# A nanobody against the acidic face of an acyl carrier protein

How does a protein grip a surface where small greasy patches lie among negative charges? Covering hydrocarbon is generally rewarding, but stripping water from a neighboring carboxylate is costly unless it finds a new partner. That is the problem posed by this acyl carrier protein from Actinomycetes. The binding effects described here, like the structures, come from computation and have not been measured.

Target sequence: MPESTTGLRERVTGIISDQFDVPSERIRPEATFADLDLDSLALIELAAVLEEELDVQVTDQSVTMNDTLGKVLELLEAKGAAS

Starting nanobody: QVQLQESGGGSVQAGGSLRLSCVASGSSFRPHIMDWYRQAPGKQRELVAGISSTGFTAYGDFVKGRFTISRDNAKNTVYLQMDSLKPEDTAVYYCAARERRGKGRFEPYWGHGTQVTVSS

Predicted starting complex, target first:
């Protein structure tokens, strides 16, 4: 079932906000993970949470702190995050 | 509870390579994240590399492509291939396993540590 990017974005925003105590207003598609003060440890933890909550795999892509949330959202959509 | 045992440490010359292994045993191996950390005397422990249960990886900035983490879930083992070693890589290297605790932070289990010494 296709979902709008708004729904996925809201879910991912909530996960980041809850997991790392980042204010929702800072969690924007153009923000890098470094902009959100997330280090490599936090990024690994985020990846693990997203894989579990969204039942997807992000293993075939390289994601770093300099990548944006928007790139991650595109990757999740391409992997069928809703299924 | 998870028990972690590192191996593969030792002494090498600068430019050399080592492969570290960490075997997990206990009631449940498949923690969400397996990591390698290192700590030199008088310094803070720092992340070298981490890998999720599905293979997502991240590296500390100092690695710069010289180290590669991998895992073999069938063998309950995580590996760290270390190439182009430098004297500043000298440290005790620790394996860690981290499992998510509810919505909280991941809680680590630490291995024993294995010494890596790189000579000029």
């Amino acid at each position: 079932m296709p979902e709008s990017t708004t729904g996925l974005r809201e879910r991912v925003t909530g996960i980041i906000s809850d997991q790392f105590d980042v204010p929702s207003e800072r969690i924007r598609p153009e923000a890098t993970f470094a902009d959100l003060d997330l280090d490599s440890l936090a990024l690994i933890e985020l990846a693990a949470v997203l894989e579990e909550e969204l039942d997807v795999q992000v293993t075939d892509q390289s994601v770093t702190m300099n990548d944006t949330l928007g790139k991650v959202l595109e990757l999740l959509e391409a992997k069928g995050a809703a299924s | 509870q998870v028990q972690l045992q590192e191996s593969g440490g030792g002494s090498v010359q600068a430019g050399g390579s080592l492969r570290l292994s960490c075997v997990a045993s206990g009631s449940s191996f498949r923690p969400h994240i397996m990591d390698w950390y290192r700590q030199a005397p008088g310094k803070q422990r720092e992340l070298v590399a981490g890998i999720s249960s599905t293979g997502f990886t991240a590296y500390g900035d100092f690695v710069k492509g010289r180290f590669t983490i991998s895992r073999d879930n069938a063998k309950n083992t995580v590996y760290l291939q270390m190439d182009s070693l430098k004297p500043e890589d000298t440290a005790v290297y620790y394996c860690a396993a981290r499992e998510r605790r509810g919505k909280g932070r991941f809680e680590p289990y630490w291995g024993h540590g294995t010494q890596v010494t790189v000579s000029s």

Residues are numbered sequentially along each chain, without antibody numbering conventions.

The site centers on a target helix running from Ser40 to Glu53, followed by a loop that extends to Val63. At the outset, binder Ile33 and Leu47 rest on the helix. The binder's CDR2 loop hydrogen-bonds to target Glu51 and sets Phe56 between helix and loop. In CDR3, binder Phe106 covers target Glu45, Ala48 and Val49, while Arg98 pairs with Glu45 and Arg100 with Glu52 and Glu53.

Each round alters the binder and is compared with the parent sequence, meaning the best design so far.

## CDR3 beside Glu45

The opening change, Gly104 to Arg, is predicted to be beneficial. The glycine only grazes target Gln19, whereas the arginine lies against Phe20 and forms a salt bridge with Glu45. Binder Arg100 also gains a hydrogen bond to Gln19. Arginine probably suits this spot because it offers both a long stem for packing and a charged tip. It enters the parent sequence.

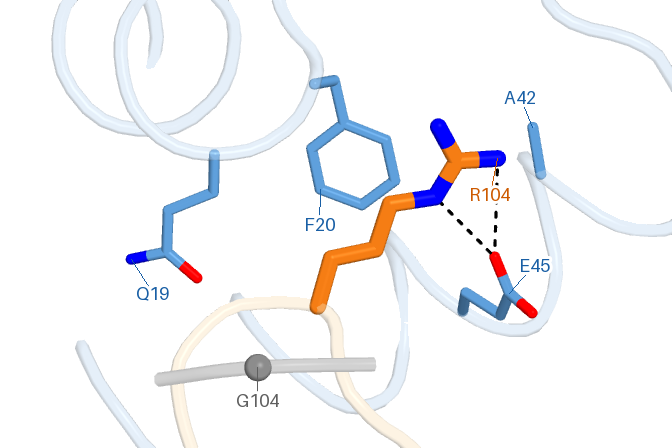
Gly104 to Arg near target Gln19, Phe20, Ala42 and Glu45, with the old binder overlaid on the new pose, the old side chain gray, the new one orange and target residues blue. The close-ups each come from a single predicted structure, whose polar contacts are dashed; the text follows the consensus of the predictions, so the two can differ.

## CDR1 and CDR2 around Glu51

Thr54 to Ser is predicted to be neutral. Both residues hydrogen-bond to target Glu51 and touch Glu51 and Gln57, so the threonine methyl seems to add little here. The parent sequence keeps its threonine.

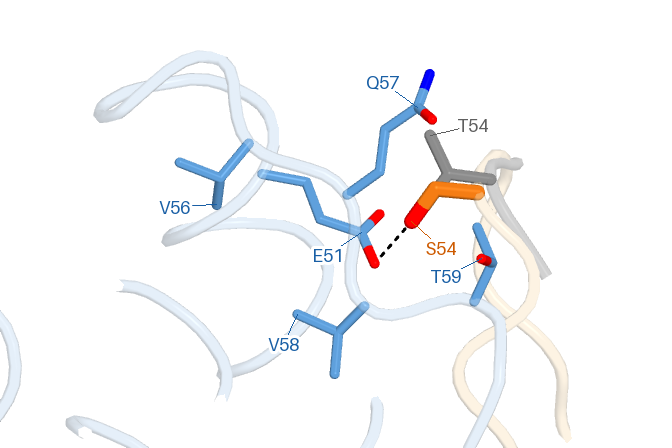
Thr54 to Ser beside target Glu51 and Val56 through Thr59.

Combining His32 to Gln with Gly50 to Phe is computed to be strongly unfavorable, and both are dropped. The original residues only brush target Glu52 and Ile44, respectively. The variant cannot be placed reliably on the target, so there are no new contacts to read. A ring may not fit where the glycine was, but the changes are not tested separately.

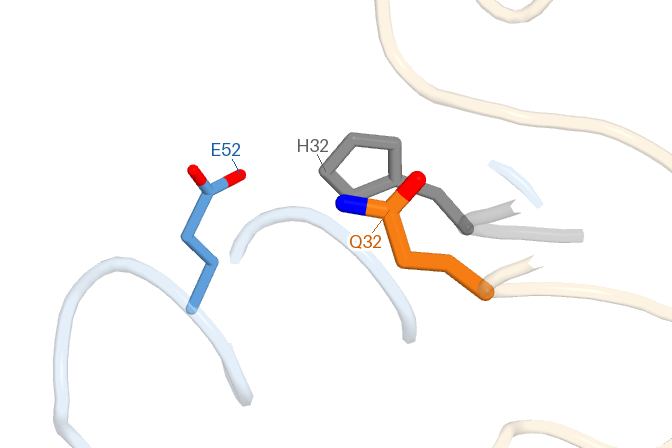
His32 to Gln, shown with target Glu52.

With Ser52 to Thr and Thr54 to Ser together, the modelled interface improves, and both are kept. Thr52 retains the hydrogen bond to target Glu51 and adds packing against Ala47 and Ala48, a natural setting for a methyl group. Ser54 still binds Glu51 and now reaches the backbone of Val58, while binder Thr57 pairs its backbone with target Val63. Since Ser54 alone made no predicted difference, Thr52 probably supplies the gain, possibly with the serine's help.

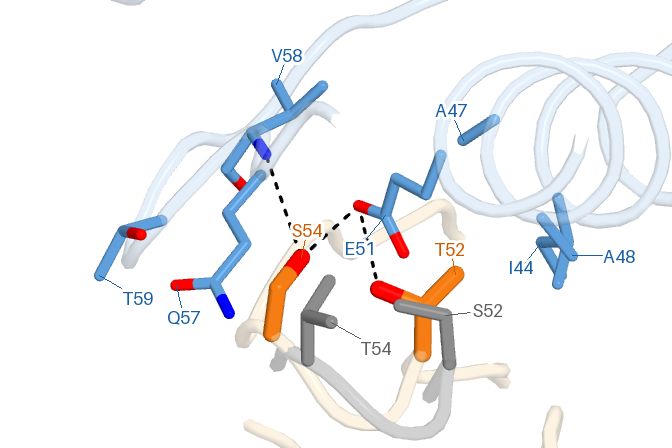
Ser52 to Thr and Thr54 to Ser among target Ala47, Ala48, Glu51, Gln57 and Val58.

The next round pairs His32 to Asn with Ser54 to Tyr, and predicted affinity is higher. Asn32 gives up the hydrogen bond that the histidine has by now made to target Glu52. Tyr54 spreads over Glu51, Asp55, Val56 and Gln57, hydrogen-bonding to Asp55 and, through its backbone, to Glu51 and Gln57. Binder Ser53 gains a backbone bond to Glu51, though Thr57 loses its pairing with the target loop. The ring's broader coverage is a plausible cause, but it is not isolated. Both changes carry forward.

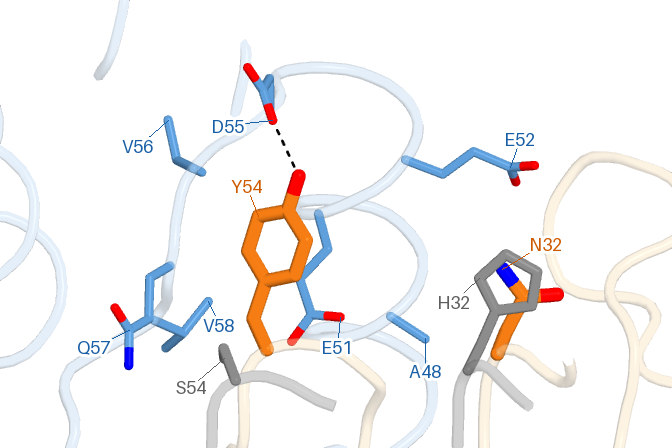
His32 to Asn and Ser54 to Tyr with target Glu51, Glu52, Asp55, Val56 and Gln57.

## The helix surface and the loop beyond it

Phe106 to Asp is predicted to be deleterious and is rejected. The ring covers target Glu45, Ala48 and Val49, while the aspartate makes no lasting contact. Binder Arg100 and Arg105 find new salt bridges to Glu45, and Arg101 finds one to Glu52, but Leu47 leaves Ile44 and CDR2 loses backbone bonds to Glu51. Extra ion pairs apparently cannot make up for the lost packing.

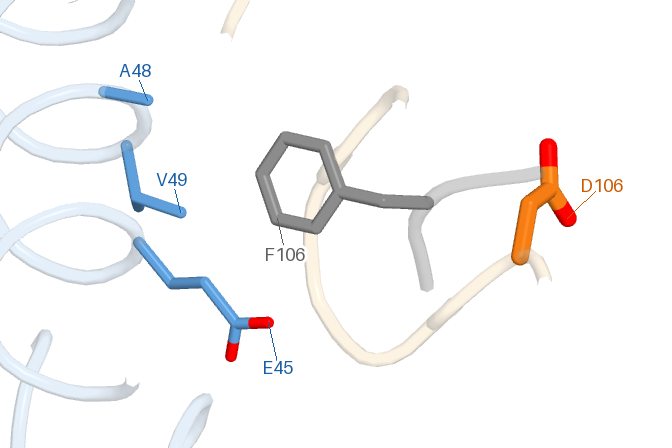
Phe106 to Asp by target Glu45, Ala48 and Val49.

Making Ser53 to Tyr alongside Phe56 to Val is computed to be favorable, and the pair joins the parent sequence. Tyr53 hardly meets target Glu51, losing the serine's backbone bond. Val56 keeps Ala47, Val58 and Val63 but lets go of Leu43 and Ile44, and binder Tyr54 loses its bonds to Glu51 and Asp55. In exchange, binder Thr57 again pairs backbones with target Gln61 and Val63, and Arg104 settles against Gln19. Perhaps the smaller valine lets the backbones approach, though neither change can be credited alone.

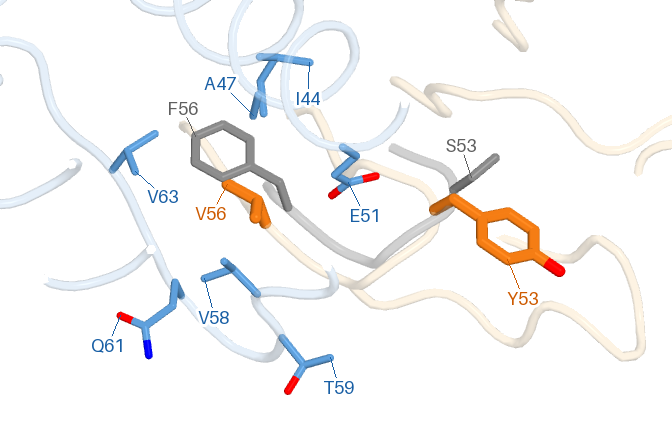
Ser53 to Tyr and Phe56 to Val with target Ala47, Glu51, Val58, Gln61 and Val63.

Arg104 to His with Phe106 to Glu makes the modelled interface deteriorate sharply, so neither stays. The contacts of Arg104 with target Gln19, Phe20 and Glu45 disappear, as does the ring's hold on the helix, and neither replacement engages steadily. Binder Arg100 also loses its salt bridges to Glu52 and Glu53. Removing a positive charge while adding a negative one is probably a poor match for this acidic face.

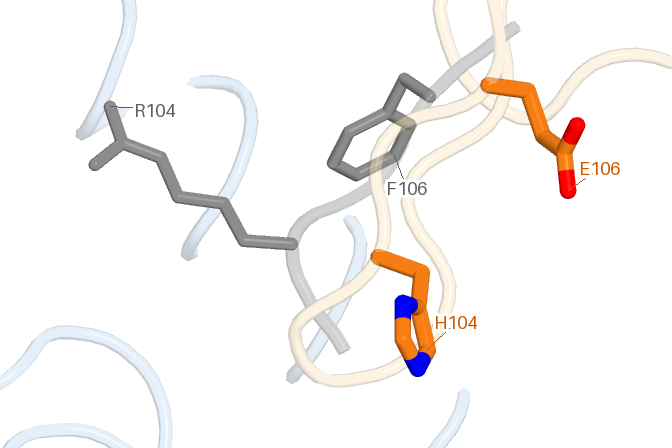
Arg104 to His and Phe106 to Glu, with the old binder overlaid on the new pose and no target residue near enough to draw.

For Arg104 to Gln plus Phe106 to Leu, predicted affinity is much lower, and the parent sequence stands. Again neither new residue holds the target, and binder Arg100 separates from Glu52 and Glu53. No acid is introduced this time, so added repulsion cannot be the whole story. A polar residue at 104 and a hydrophobic one at 106 are not enough in this pairing.

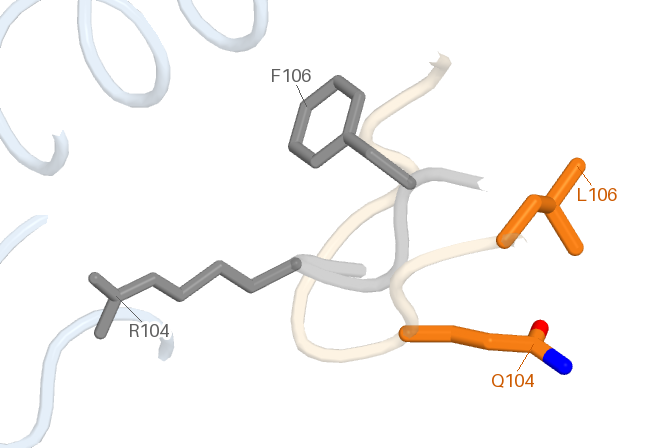
Arg104 to Gln and Phe106 to Leu, with the old binder overlaid on the new pose and no target residue within drawing range.

Gly50 to Gln and Tyr54 to Met are together computed to be unfavorable and are discarded. Gln50 packs against target Ile44. Met54 keeps the tyrosine's contacts with Glu51 and Gln57, adds backbone bonds to both, and touches Asp55. However, binder Leu47 comes away from Ser40 and Leu41, and Thr52 from Ala47. A side chain at 50 may wedge the surfaces apart, although the methionine could also be responsible.

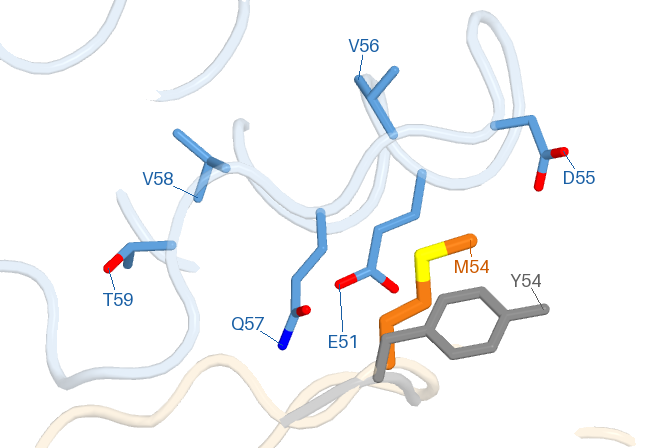
Tyr54 to Met beside target Glu51, Asp55, Val56 and Gln57.

## CDR3 from Asp18 to the central helix

Lys103 to Arg leaves predicted affinity essentially unchanged, and the lysine stays. Either residue forms a salt bridge with target Asp18 and leans on Gln19. The arginine adds a hydrogen bond to the Asp18 backbone without evident benefit, suggesting that either positive side chain will serve.

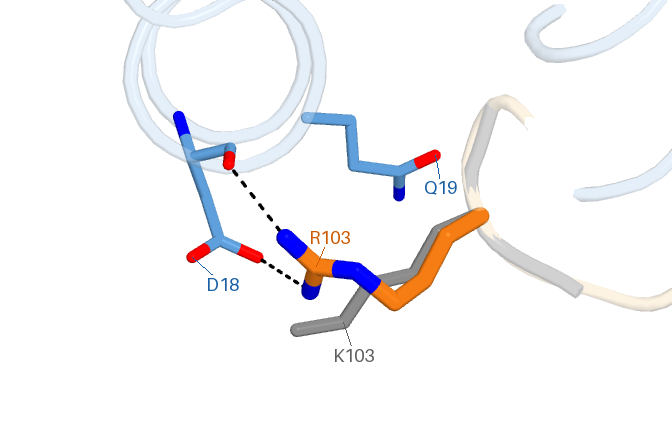
Lys103 to Arg next to target Asp18 and Gln19.

The modelled interface deteriorates severely with Phe106 to Lys, which is not kept. The lysine has no stable contact where the ring covered target Glu45, Ala48 and Val49. Binder Arg100 shifts toward Phe20 and Glu45, losing its salt bridge to Glu52. With both aspartate and lysine faring poorly, this position seems to call for a packing surface more than a charge of either sign.

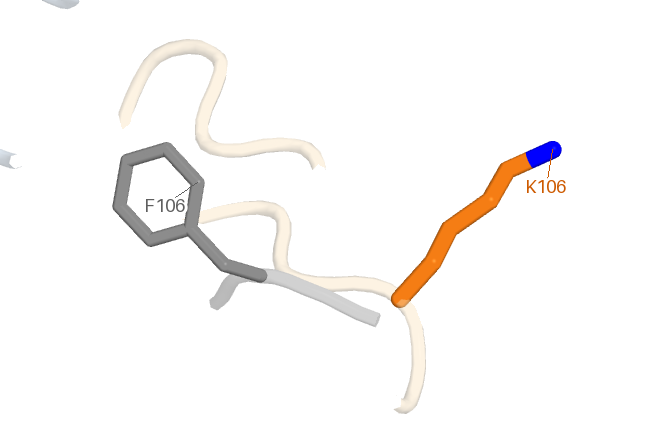
Phe106 to Lys, with the old binder overlaid on the new pose and no target residue close enough to show.

Arg98 to Trp combined with Phe106 to Arg is predicted to be highly deleterious and is also rejected. Trp98 scarcely reaches target Glu45, the arginine's former salt-bridge partner, and Arg106 finds no steady hold. Binder Arg104 also lifts off Gln19 and Phe20. The loop still has a ring and a charge, so their placement appears to matter.

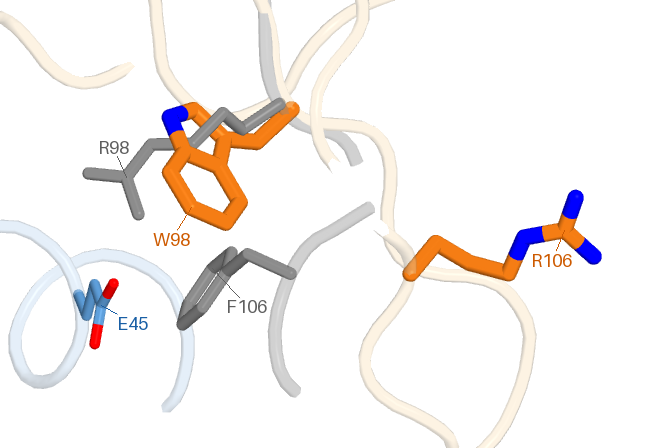
Arg98 to Trp and Phe106 to Arg with target Glu45, the old binder overlaid on the new pose.

Arg104 to Gly, a return to the starting residue, gives much lower predicted affinity. The glycine makes a backbone hydrogen bond to target Gln19 but cannot replace the packing on Gln19 and Phe20 or the salt bridge to Glu45. This single change isolates the value of the arginine, which remains.

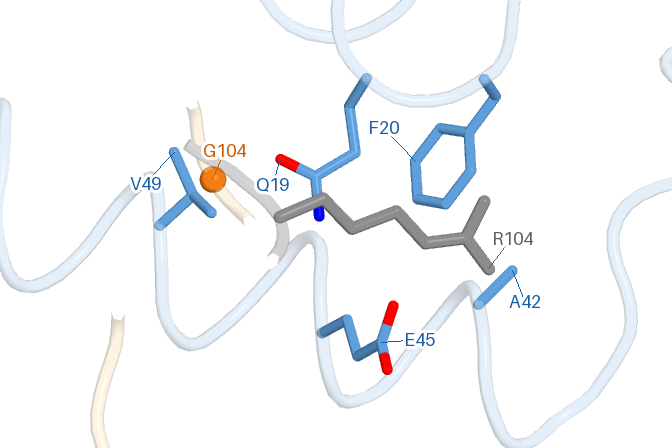
Arg104 to Gly near target Gln19, Phe20 and Glu45.

## CDR2 along the target loop, with CDR3

Tyr54 to Arg together with Phe106 to Tyr is computed to be unfavorable, and neither is adopted. Arg54 extends the tyrosine's footprint and forms a salt bridge with target Asp55. Tyr106 preserves the ring's packing and adds hydrogen bonds to the helix backbone. Binder Thr57 loses its backbone bond to Gln61, and Arg100 its packing on Glu53, but the contacts do not clearly explain the result.

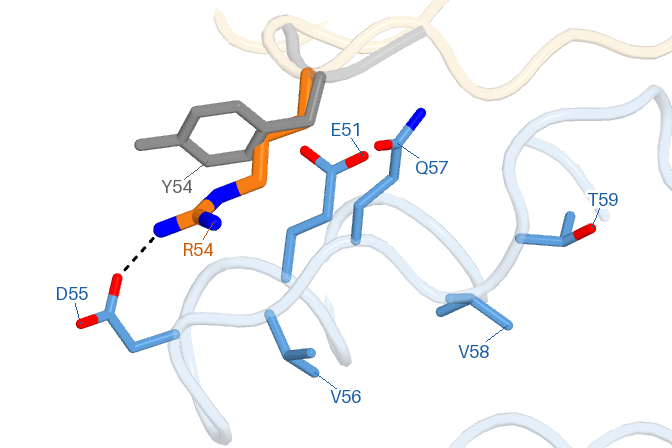
Tyr54 to Arg beside target Glu51, Asp55, Val56 and Gln57.

Thr57 to Tyr is predicted to be beneficial and enters the parent sequence. The backbone pairing with target Gln61 and Val63 survives, and the ring now lies along Asp60, Gln61 and Ser62. Binder Gly55 gains backbone bonds to Asp60 and Gln61. The ring may steady the target loop so that the pairing can extend.

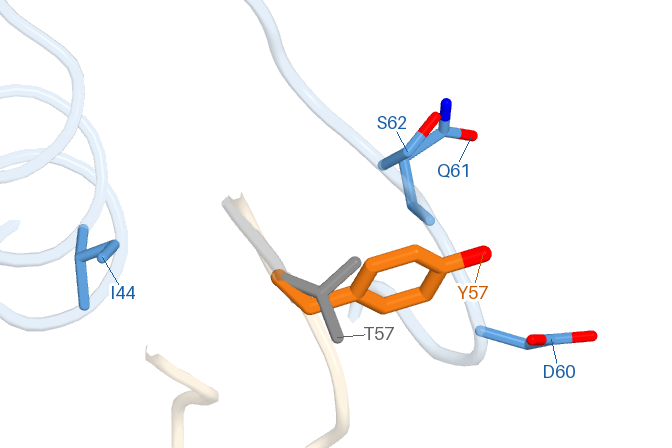
Thr57 to Tyr with target Ile44, Asp60, Gln61 and Ser62.

With Tyr57 to Ser and Arg104 to Gly, predicted affinity is far lower, and both are discarded. Ser57 keeps only the backbone link to target Val63, and binder Gly55 loses its pairing, although Tyr54 regains bonds to Glu51 and Asp55. Gly104 again forfeits Phe20 and Glu45. That reversion was very costly alone, so the serine's share is uncertain.

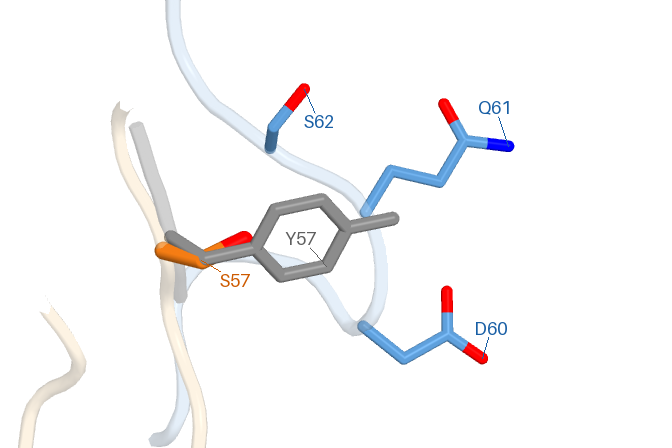
Tyr57 to Ser beside target Asp60, Gln61 and Ser62.

## What this surface asks of a binder

The best design is the parent sequence completed by Thr57 to Tyr. It differs from the start in carrying Asn32, Thr52, Tyr53, Tyr54, Val56, Tyr57 and Arg104. Its modelled interface is greatly improved and is predicted with confidence.

Final sequence: QVQLQESGGGSVQAGGSLRLSCVASGSSFRPNIMDWYRQAPGKQRELVAGITYYGVYAYGDFVKGRFTISRDNAKNTVYLQMDSLKPEDTAVYYCAARERRGKRRFEPYWGHGTQVTVSS

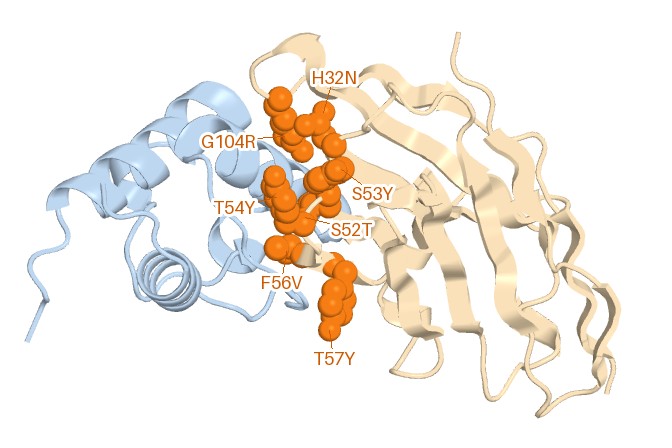
The final complex, with the target pale blue, the binder pale orange and side chains that differ from the start as orange spheres.

The predictions favor positive residues in CDR3 placed against particular target acids. Binder Arg104, which packs on Phe20 and pairs with Glu45, has the clearest support. Arg98 also meets Glu45, Arg100 meets Glu52 and Glu53, and either lysine or arginine at 103 serves Asp18.

Over the helix, they favor nonpolar cover, especially binder Phe106 on Ala48 and Val49, with Ile33, Leu47 and Ala58 around Ile44. In CDR2, they favor Thr52 for packing while bonding to Glu51, and Tyr57 lying along the target loop as the backbones pair. Tyr54 and the compact Val56 belong to the preferred design, but their evidence comes from paired changes.

The models argue against a charge at 106, against giving up Arg104 and, more tentatively, against enlarging Gly50. New salt bridges and hydrogen bonds do not by themselves raise predicted affinity on this acidic target, which appears to reward them mainly when close packing is preserved.